Interviewer: The target is a type II toxin-antitoxin system HicA family toxin from Methanosarcinaceae: MRYKCREIEHALKKKGFVEIRSHNHKKFYFQNRSGRFPIKTITSHSNPEYSGILLSQLIHQLHLSPEQFHDLIQCPLSKEKLEEIYVSKFSK

The starting antibody Fv, numbered sequentially along each chain, is: VH: QVQLQQPGTDLVKPGASVKLSCKASGYIYKYPGFHWVKQRPGQGLEWIGNIFRADGFINQNEKFKNKATLTVDKSSSTAYMHLSSLTSEDSAVYYCAIVFLHDEYWGQGTTLTVSS VL: DIVMTQSQKFMSTSVGDRVSVTCKASQNIDDNLAWYQQKPGQSPKALIYSASKRYSGVPDRFTGSGSGTDFTLTISDVQSEDLTEYFCEQTYKPPYTFGGGTKLEIK

Structure prediction before any mutation:
């Protein structure tokens, strides 16, 4: 599986992640009206595409399965469903 | 079955301070934002701010930065709002709320009366 | 701050009618819009989240629509208990802001 960096960044913002930019990096935190979750990842402009090990590390930081990540990028996974996943993983 | 418990009324004198409480029960979610909302009689709703239980992080409406101070007690799942230098403009119903899994839970509100 | 405008403060309707309450945001908020009902002496009751999604237990005669800046709450087959006040709220970013409210009255 291969995804453009901008495609990943766009999907994260649409699905409830807050972006914080630094020089060559963007940090993404999952925070909304419901809560502030211990979920973060980093993207870099030096990586125009993510695949292989870099993609696997990014998916791991998001606490998602590869299938859930695919659905997040391709829009079947709504921001509401993503919140349900994270509440289920981190409420208990 | 989240329930938010607020005292029903409070009567205070101008110039005093008050600390309003919001106790959550039936609560299984450890990362919530406690929201505070003001409503003056016959008027609309004003968002004051929220505080996250997990780390105490605050988002606050700039309009209230010198009026309201938000705190949370993690062990009792109780949020507090301290209002200072009270005037008649602070007379209102103050609601607390939590958003959880596409549900929104509101307390019944505390009616604050600042008597002249 | 994002300003939420409900241009009609009062609207007249009859039981059984269809009525639409409008809300306009001062900037794009995507679908981050909630609708509330408030009866006198009660706390607000959330009806709609994400512009068009109904909270559990909300009758299906309440429908939300719109995205970007223009939003609508439509009540079909108006019931007598629906003749009360409605607020929109942008849920896009702090400070979260409410519309001024629209009160539905009997015609």
């Amino acid at each position: 599986m291969r995804y453009k960096c901008r495609e990943i960044e766009h999907a994260l913002k649409k699905k409830g992640f807050v972006e914080i930019r630094s020089h060559n990096h963007k940090k993404f935190y999952f925070q909304n009206r419901s809560g502030r979750f211990p979920i973060k990842t980093i993207t870099s402009h030096s990586n125009p595409e993510y695949s292989g090990i870099l993609l696997s590390q990014l998916i791991h930081q998001l606490h998602l399965s590869p299938e859930q990540f695919h659905d997040l990028i391709q829009c079947p996974l709504s921001k509401e469903k993503l919140e349900e996943i994270y509440v289920s993983k981190f409420s208990k | 079955q989240v329930q938010l418990q607020q005292p029903g009324t409070d009567l205070v004198k101008p110039g005093a301070s008050v600390k309003l409480s919001c106790k959550a029960s039936g609560y299984i979610y450890k990362y919530p934002g406690f929201h505070w909302v003001k409503q003056r009689p016959g008027q609309g709703l004003e968002w004051i701010g929220n505080i996250f239980r997990a780390d105490g992080f605050i988002n606050q409406n700039e309009k209230f930065k010198n009026k309201a101070t938000l705190t949370v007690d993690k062990s009792s799942s109780t949020a507090y709002m301290h209002l200072s230098s009270l005037t008649s403009e602070d007379s209102a119903v103050y609601y607390c709320a939590i958003v959880f899994l596409h549900d929104e839970y509101w307390g019944q509100g505390t009616t604050l009366t600042v008597s002249s | 701050d994002i300003v939420m405008t409900q241009s009609q403060k009062f609207m007249s309707t009859s039981v059984g009618d269809r009525v639409s309450v409008t809300c306009k945001a001062s900037q794009n908020i995507d679908d981050n819009l909630a609708w509330y009902q408030q009866k006198p002496g009660q706390s607000p009751k959330a009806l709609i989240y994400s512009a068009s999604k109904r909270y559990s237990g909300v009758p299906d005669r309440f429908t939300g629509s719109g995205s970007g800046t223009d939003f609508t709450l439509t009540i079909s087959d108006v019931q007598s208990e629906d003749l009360t006040e409605y607020f929109c709220e942008q849920t896009y970013k702090p400070p979260y802001t409410f519309g001024g409210g629209t009160k539905l009255e009997i015609k």

Designer: Every structure and change in binding here is predicted, not measured.

Interviewer: Is binding enhanced by VL D30Y, Y49K and E89K together?

Designer: No, it is predicted to be greatly diminished, so the starting design remains the parent sequence. VL Asp30 and Glu89 originally form salt bridges with target Lys14 and Arg33, while VL Tyr49 grazes target Glu80. The variant cannot be placed reliably, so charge repulsion between VL Lys89 and target Arg33 is only a possible cause.

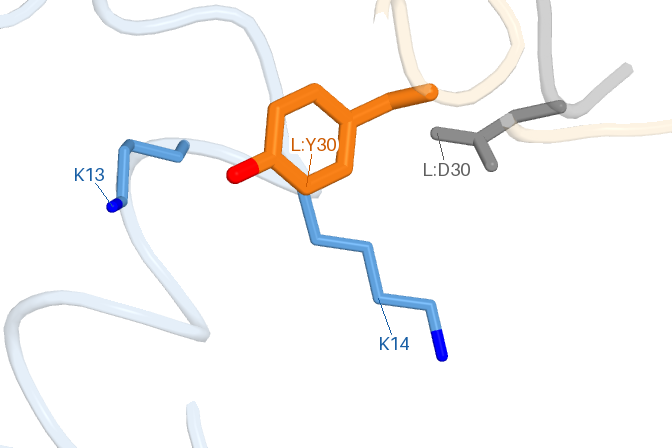
VL D30Y near target Lys13 and Lys14, with the old side chain gray, the new one orange and target residues blue. Only one of the repeated predictions is pictured each time, with dashes for its possible hydrogen bonds; the text counts only contacts that most of the models share.

Interviewer: In what direction, if any, would VH V99P move binding?

Designer: Upward, by prediction, and the edit is kept. Like valine, this CDR-H3 proline rests against target Arg33 and Ser34. Contacts with target Lys79 and Glu80 disappear elsewhere, so the benefit may come from proline stiffening the loop.

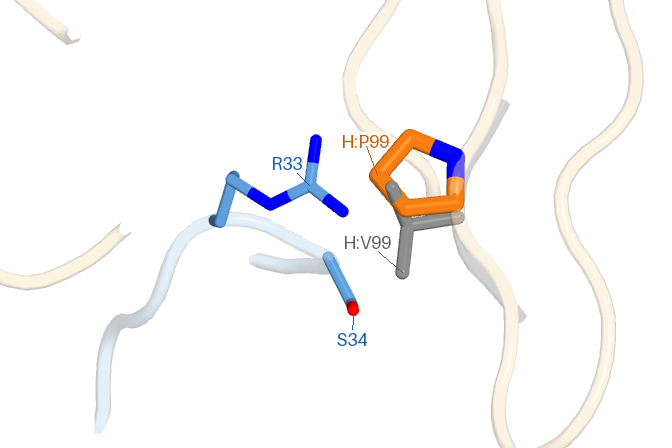
VH V99P beside target Arg33 and Ser34.

Interviewer: Would VL T91D be a gain or a loss?

Designer: A large predicted loss, so threonine stays. The CDR-L3 aspartate keeps threonine's packing against target Arg33 and adds a salt bridge. But VH Glu104 and VL Glu89 already pair with that arginine, so burying another acid may cost more than it returns.

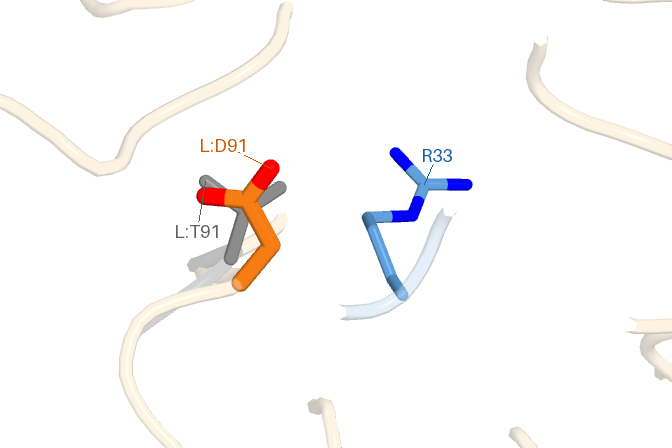
VL T91D beside target Arg33.

Interviewer: Is binding enhanced by VH I28T, Y29F and G33A?

Designer: Yes, modelled binding is enhanced, and all three CDR-H1 edits join the parent sequence. VH Thr28 brushes target Ser91, where isoleucine had no steady contact. VH Phe29 retains tyrosine's hydrophobic partners, target Phe37 and Val87, and VH Ala33 retains glycine's backbone hydrogen bond to target Ser34. No single edit can take the credit.

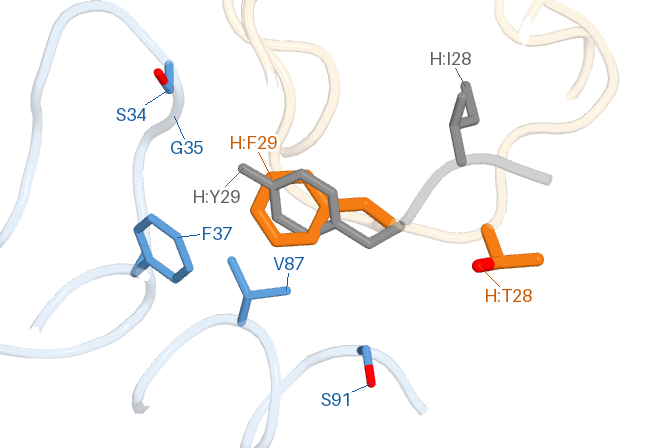
VH Y29F and I28T with target Phe37, Val87 and Ser91.

Interviewer: Which way, if any, would VH P32A with VL K53R move binding?

Designer: Upward in the prediction, and both carry forward. VH Ala32, like proline, only skims target Ser34 and Gly35. In CDR-L2, VL Arg53 preserves lysine's packing and salt bridge with target Glu80. VH Tyr27 gains a hydrogen bond to target Ser91 while VH Lys30 leaves target Lys92, suggesting that CDR-H1 settles differently.

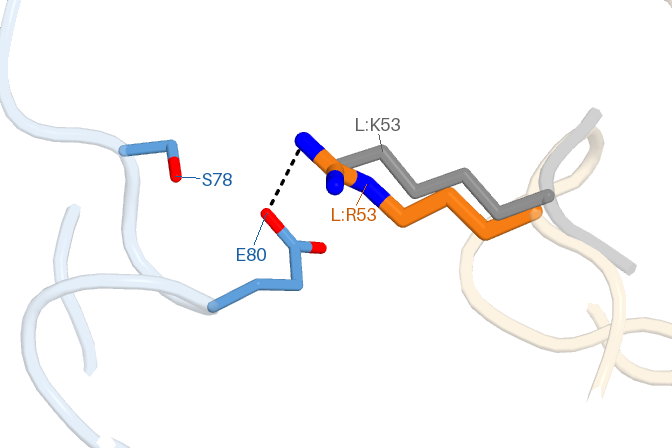
VL K53R near target Ser78 and Glu80.

Interviewer: Would VH F52Y with VL R53K be a gain or a loss?

Designer: Neither one, as computed, so the parent sequence stands. In CDR-H2, VH Tyr52 keeps the ring's contacts with target Gln31, Gly35 and Arg36 and adds a hydrogen bond to the backbone of target Asn32. VL Lys53 loses the salt bridge to target Glu80. The effects may cancel.

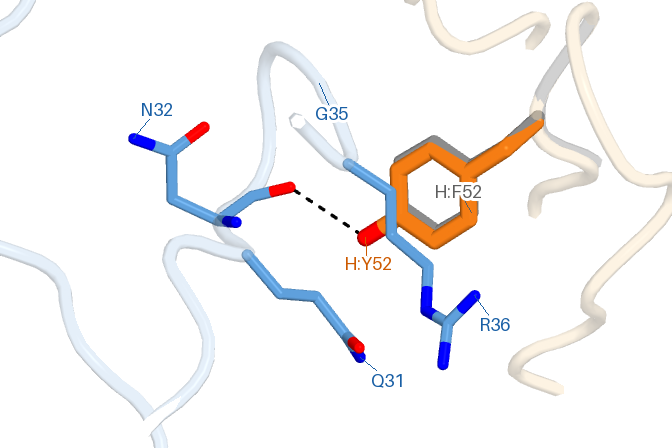
VH F52Y among target Gln31, Asn32, Gly35 and Arg36.

Interviewer: Is binding enhanced by VH F29Y with A32P?

Designer: No, predicted binding is diminished, and neither reversion is kept. VH Tyr29 touches target Phe37 but loses Val87, and VH Pro32 no longer skims target Gly35. Between them, VH Tyr31 loses its backbone hydrogen bond to target Arg36, so the loop seems to fit less well.

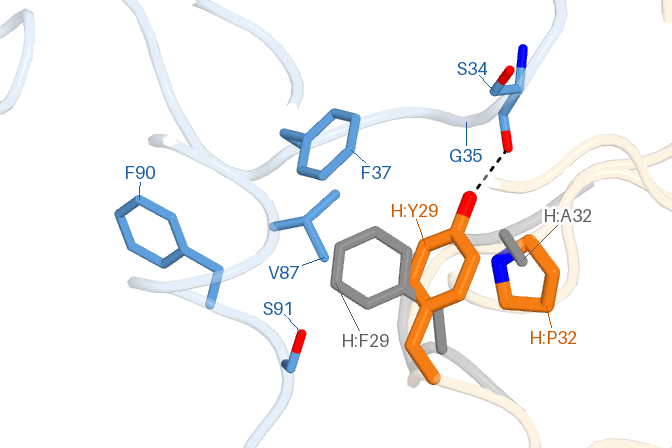
VH F29Y and A32P with target Ser34, Gly35, Phe37 and Val87.

Interviewer: In what direction would VH P99S move binding?

Designer: Downward, by prediction, so proline stays. Serine still touches target Ser34 but trades packing against target Arg33 for a hydrogen bond, and VH Leu101 loses contact with target Glu83. Proline's shape and rigidity may matter more than a polar bond.

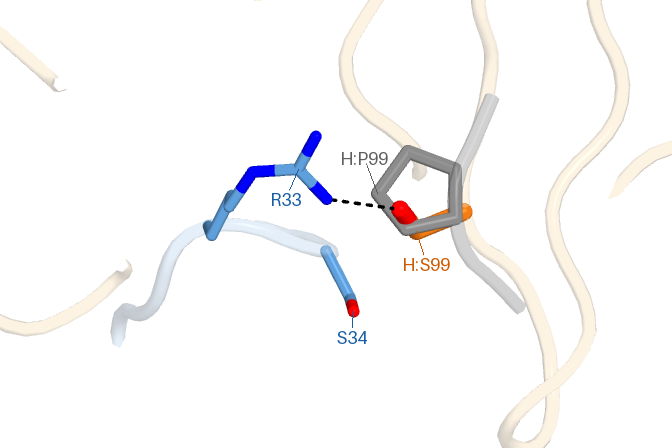
VH P99S beside target Arg33 and Ser34.

Interviewer: Would VH F100V with VL Y96Q be a gain or a loss?

Designer: A computed loss, and both are dropped. VH Phe100 lies against target Val87, and VL Tyr96, in CDR-L3, against target Arg33. Neither replacement holds a steady contact, probably because each lacks the broad surface of an aromatic ring.

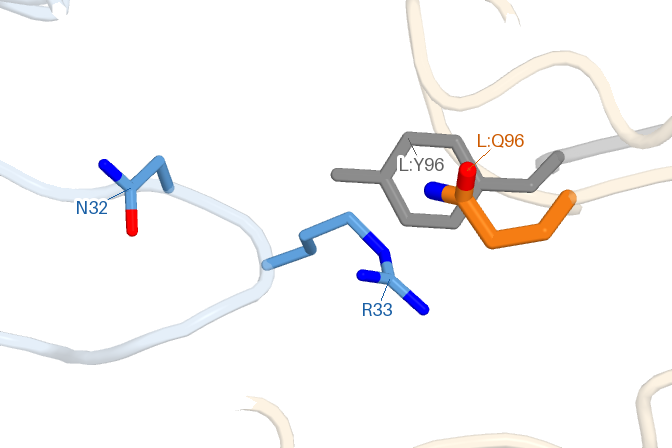
VL Y96Q near target Asn32 and Arg33.

Interviewer: Is binding enhanced by VH F100N with VL S50R?

Designer: No, it is predicted to fall sharply, leaving the parent sequence unchanged. VH Asn100 gives up the hydrophobic contact with target Val87 and merely grazes target Ser34. In CDR-L2, VL Arg50 turns serine's hydrogen bond to target Glu80 into a salt bridge. Elsewhere, VH Ala33 loses its backbone bond to target Ser34, suggesting a wider disturbance.

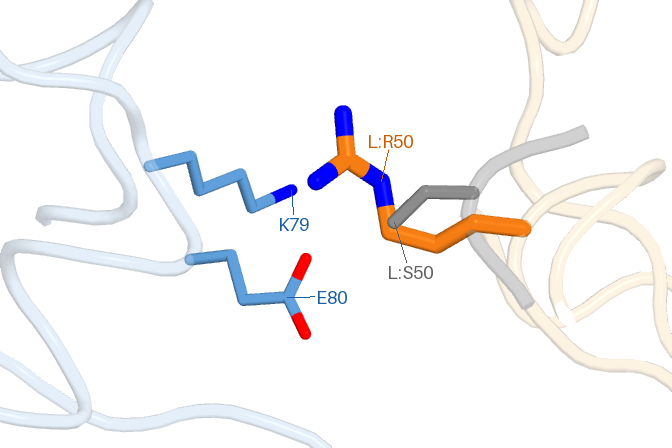
VL S50R near target Lys79 and Glu80.

Interviewer: Which way would VH P99S with VL R53K move binding?

Designer: Downward, as modelled, so neither is adopted. VH Ser99 again swaps packing on target Arg33 for a hydrogen bond, while VL Lys53 this time keeps the salt bridge to target Glu80. Since the serine alone lowers predicted binding, it is the likelier cause.

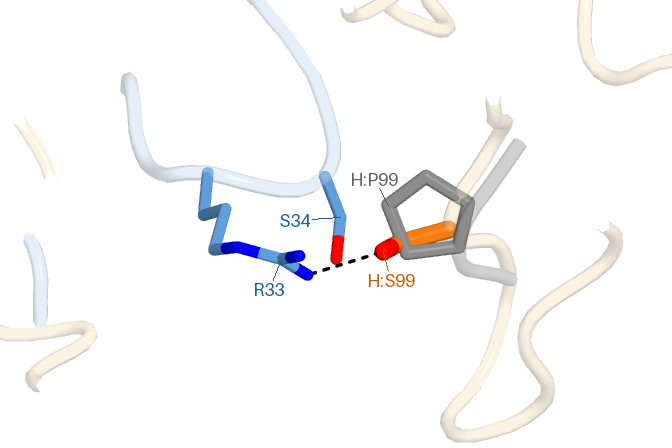
VH P99S with target Arg33 and Ser34.

Interviewer: Would VH H102Y be a gain or a loss?

Designer: Neither one in the prediction, and histidine stays. Both residues hydrogen-bond from CDR-H3 to target Glu84. Tyrosine also leans against that glutamate, but the extra contact apparently adds little.

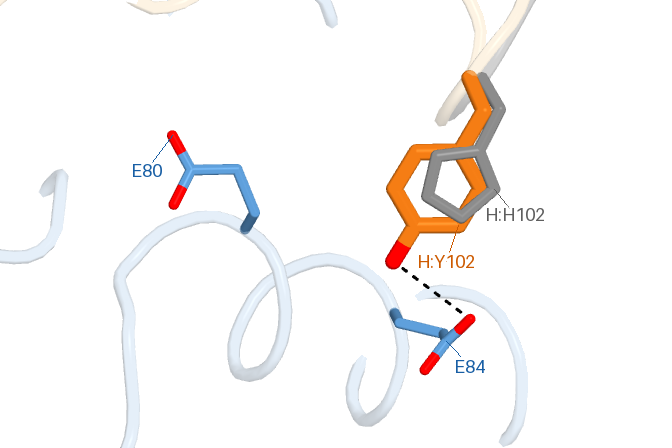
VH H102Y near target Glu80 and Glu84.

Interviewer: Is binding enhanced by VH F57T with VL D31W and E89N?

Designer: No, computed binding is diminished, and all three are discarded. VH Thr57, in CDR-H2, still touches target Arg36. But VL Trp31 in CDR-L1 and Asn89 in CDR-L3 lose the salt bridges to target Lys79 and Arg33, respectively, and find no steady partners. Removing those charge pairs plausibly explains the decline.

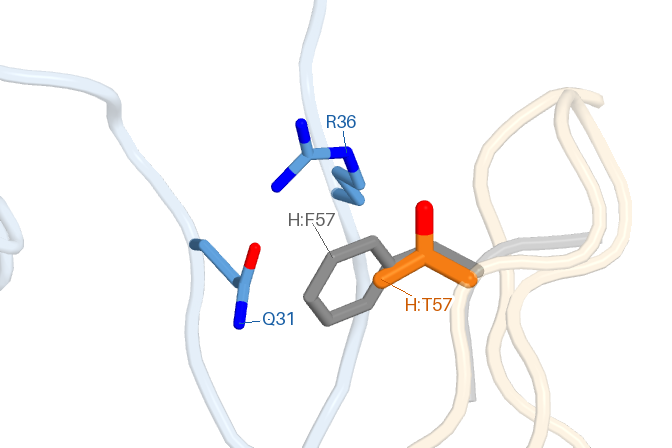
VH F57T near target Gln31 and Arg36.

Interviewer: In what direction would VL S50R alone move binding?

Designer: Downward, by prediction, so serine stays. Arginine replaces the hydrogen bond to target Glu80 with a salt bridge but brings positive charge close to target Lys79. VL Asp30 and Asp31 also lose their salt bridges to target Lys14 and Lys79. A small neutral residue seems better suited to this patch of mixed charge.

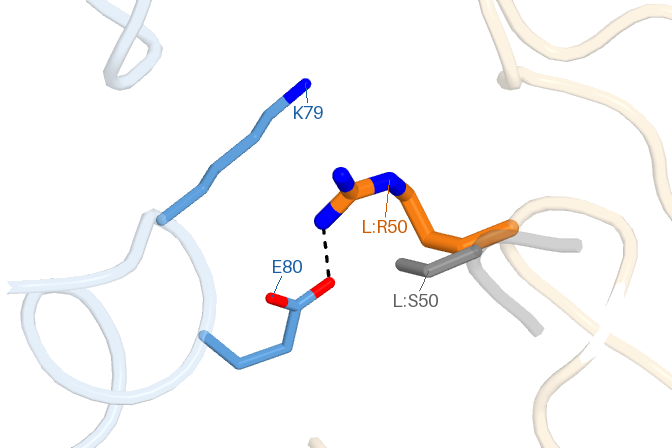
VL S50R beside target Lys79 and Glu80.

Interviewer: Would VH H35F with F52I be a gain or a loss?

Designer: A predicted loss, so neither carries forward. VH Phe35, in CDR-H1, still meets target Arg33 but cannot make histidine's hydrogen bond to its backbone. The smaller VH Ile52 keeps target Gly35 and Arg36 but no longer reaches Gln31. Either change could be responsible.

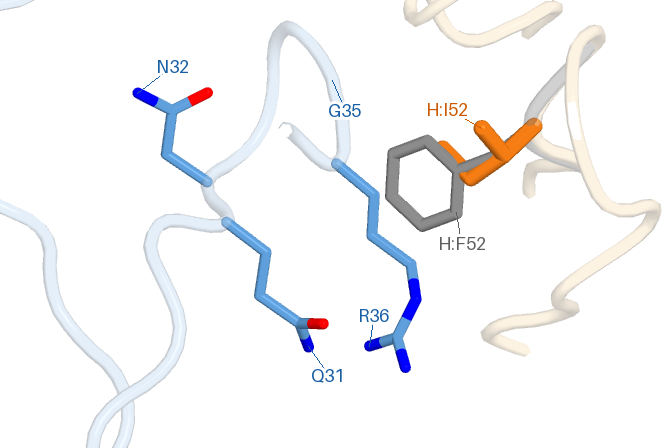
VH F52I among target Gln31, Asn32, Gly35 and Arg36.

Interviewer: Is binding enhanced by VH A33S with F57D?

Designer: No, predicted binding is essentially unaltered, and the parent sequence stands. VH Ser33 keeps the backbone bond to target Ser34. VH Asp57 stays against target Arg36 and adds a salt bridge, perhaps offset by VH Tyr27 losing its hydrogen bond to target Ser91.

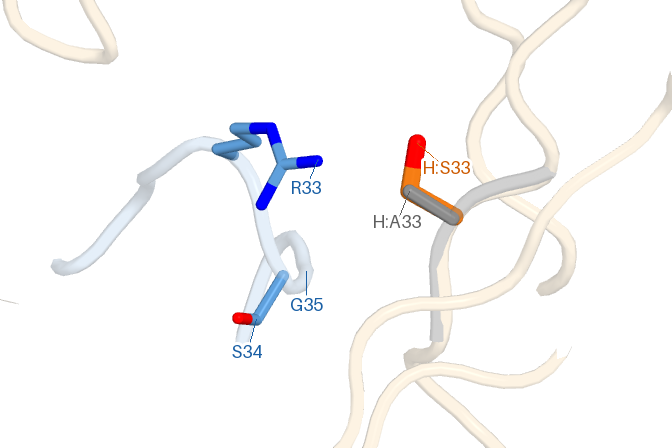
VH A33S beside target Arg33, Ser34 and Gly35.

Interviewer: Which design is best overall?

Designer: The one carrying VH I28T, Y29F, P32A, G33A and V99P with VL K53R. Its interface is modelled with confidence, and it is predicted to bind far better than the start: VH: QVQLQQPGTDLVKPGASVKLSCKASGYTFKYAAFHWVKQRPGQGLEWIGNIFRADGFINQNEKFKNKATLTVDKSSSTAYMHLSSLTSEDSAVYYCAIPFLHDEYWGQGTTLTVSS VL: DIVMTQSQKFMSTSVGDRVSVTCKASQNIDDNLAWYQQKPGQSPKALIYSASRRYSGVPDRFTGSGSGTDFTLTISDVQSEDLTEYFCEQTYKPPYTFGGGTKLEIK

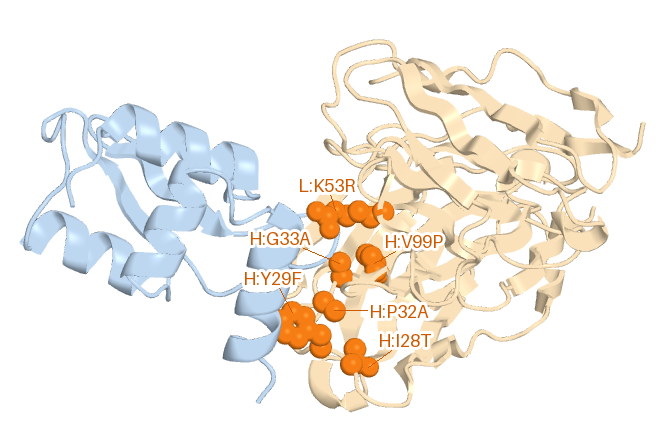
The final complex, with the target pale blue, the binder pale orange and side chains that differ from the start as orange spheres.

Interviewer: What does this target want from a binder?

Designer: The predictions favor surrounding target Arg33 with two acids, VH Glu104 and VL Glu89, an aromatic ring at VL 96, a hydrogen-bonding histidine at VH 35 and proline at VH 99. Along the same target loop, they favor backbone bonds from VH 31 and 33, an aromatic at VH 52 and an acid at VH 55 facing target Arg36.

Phenylalanines at VH 29 and 100 suit the hydrophobic patch around target Val87. Acids at VL 30 and 31 meet target Lys14 and Lys79, while VL Ser50 and Arg53 hold target Glu80.

The predictions argue against a third acid at VL 91, arginine at VL 50, and combinations that strip away the VL salt bridges or the rings at VH 100 and VL 96. They favor subtle edits that preserve the core contacts, and an added salt bridge or hydrogen bond is not enough by itself.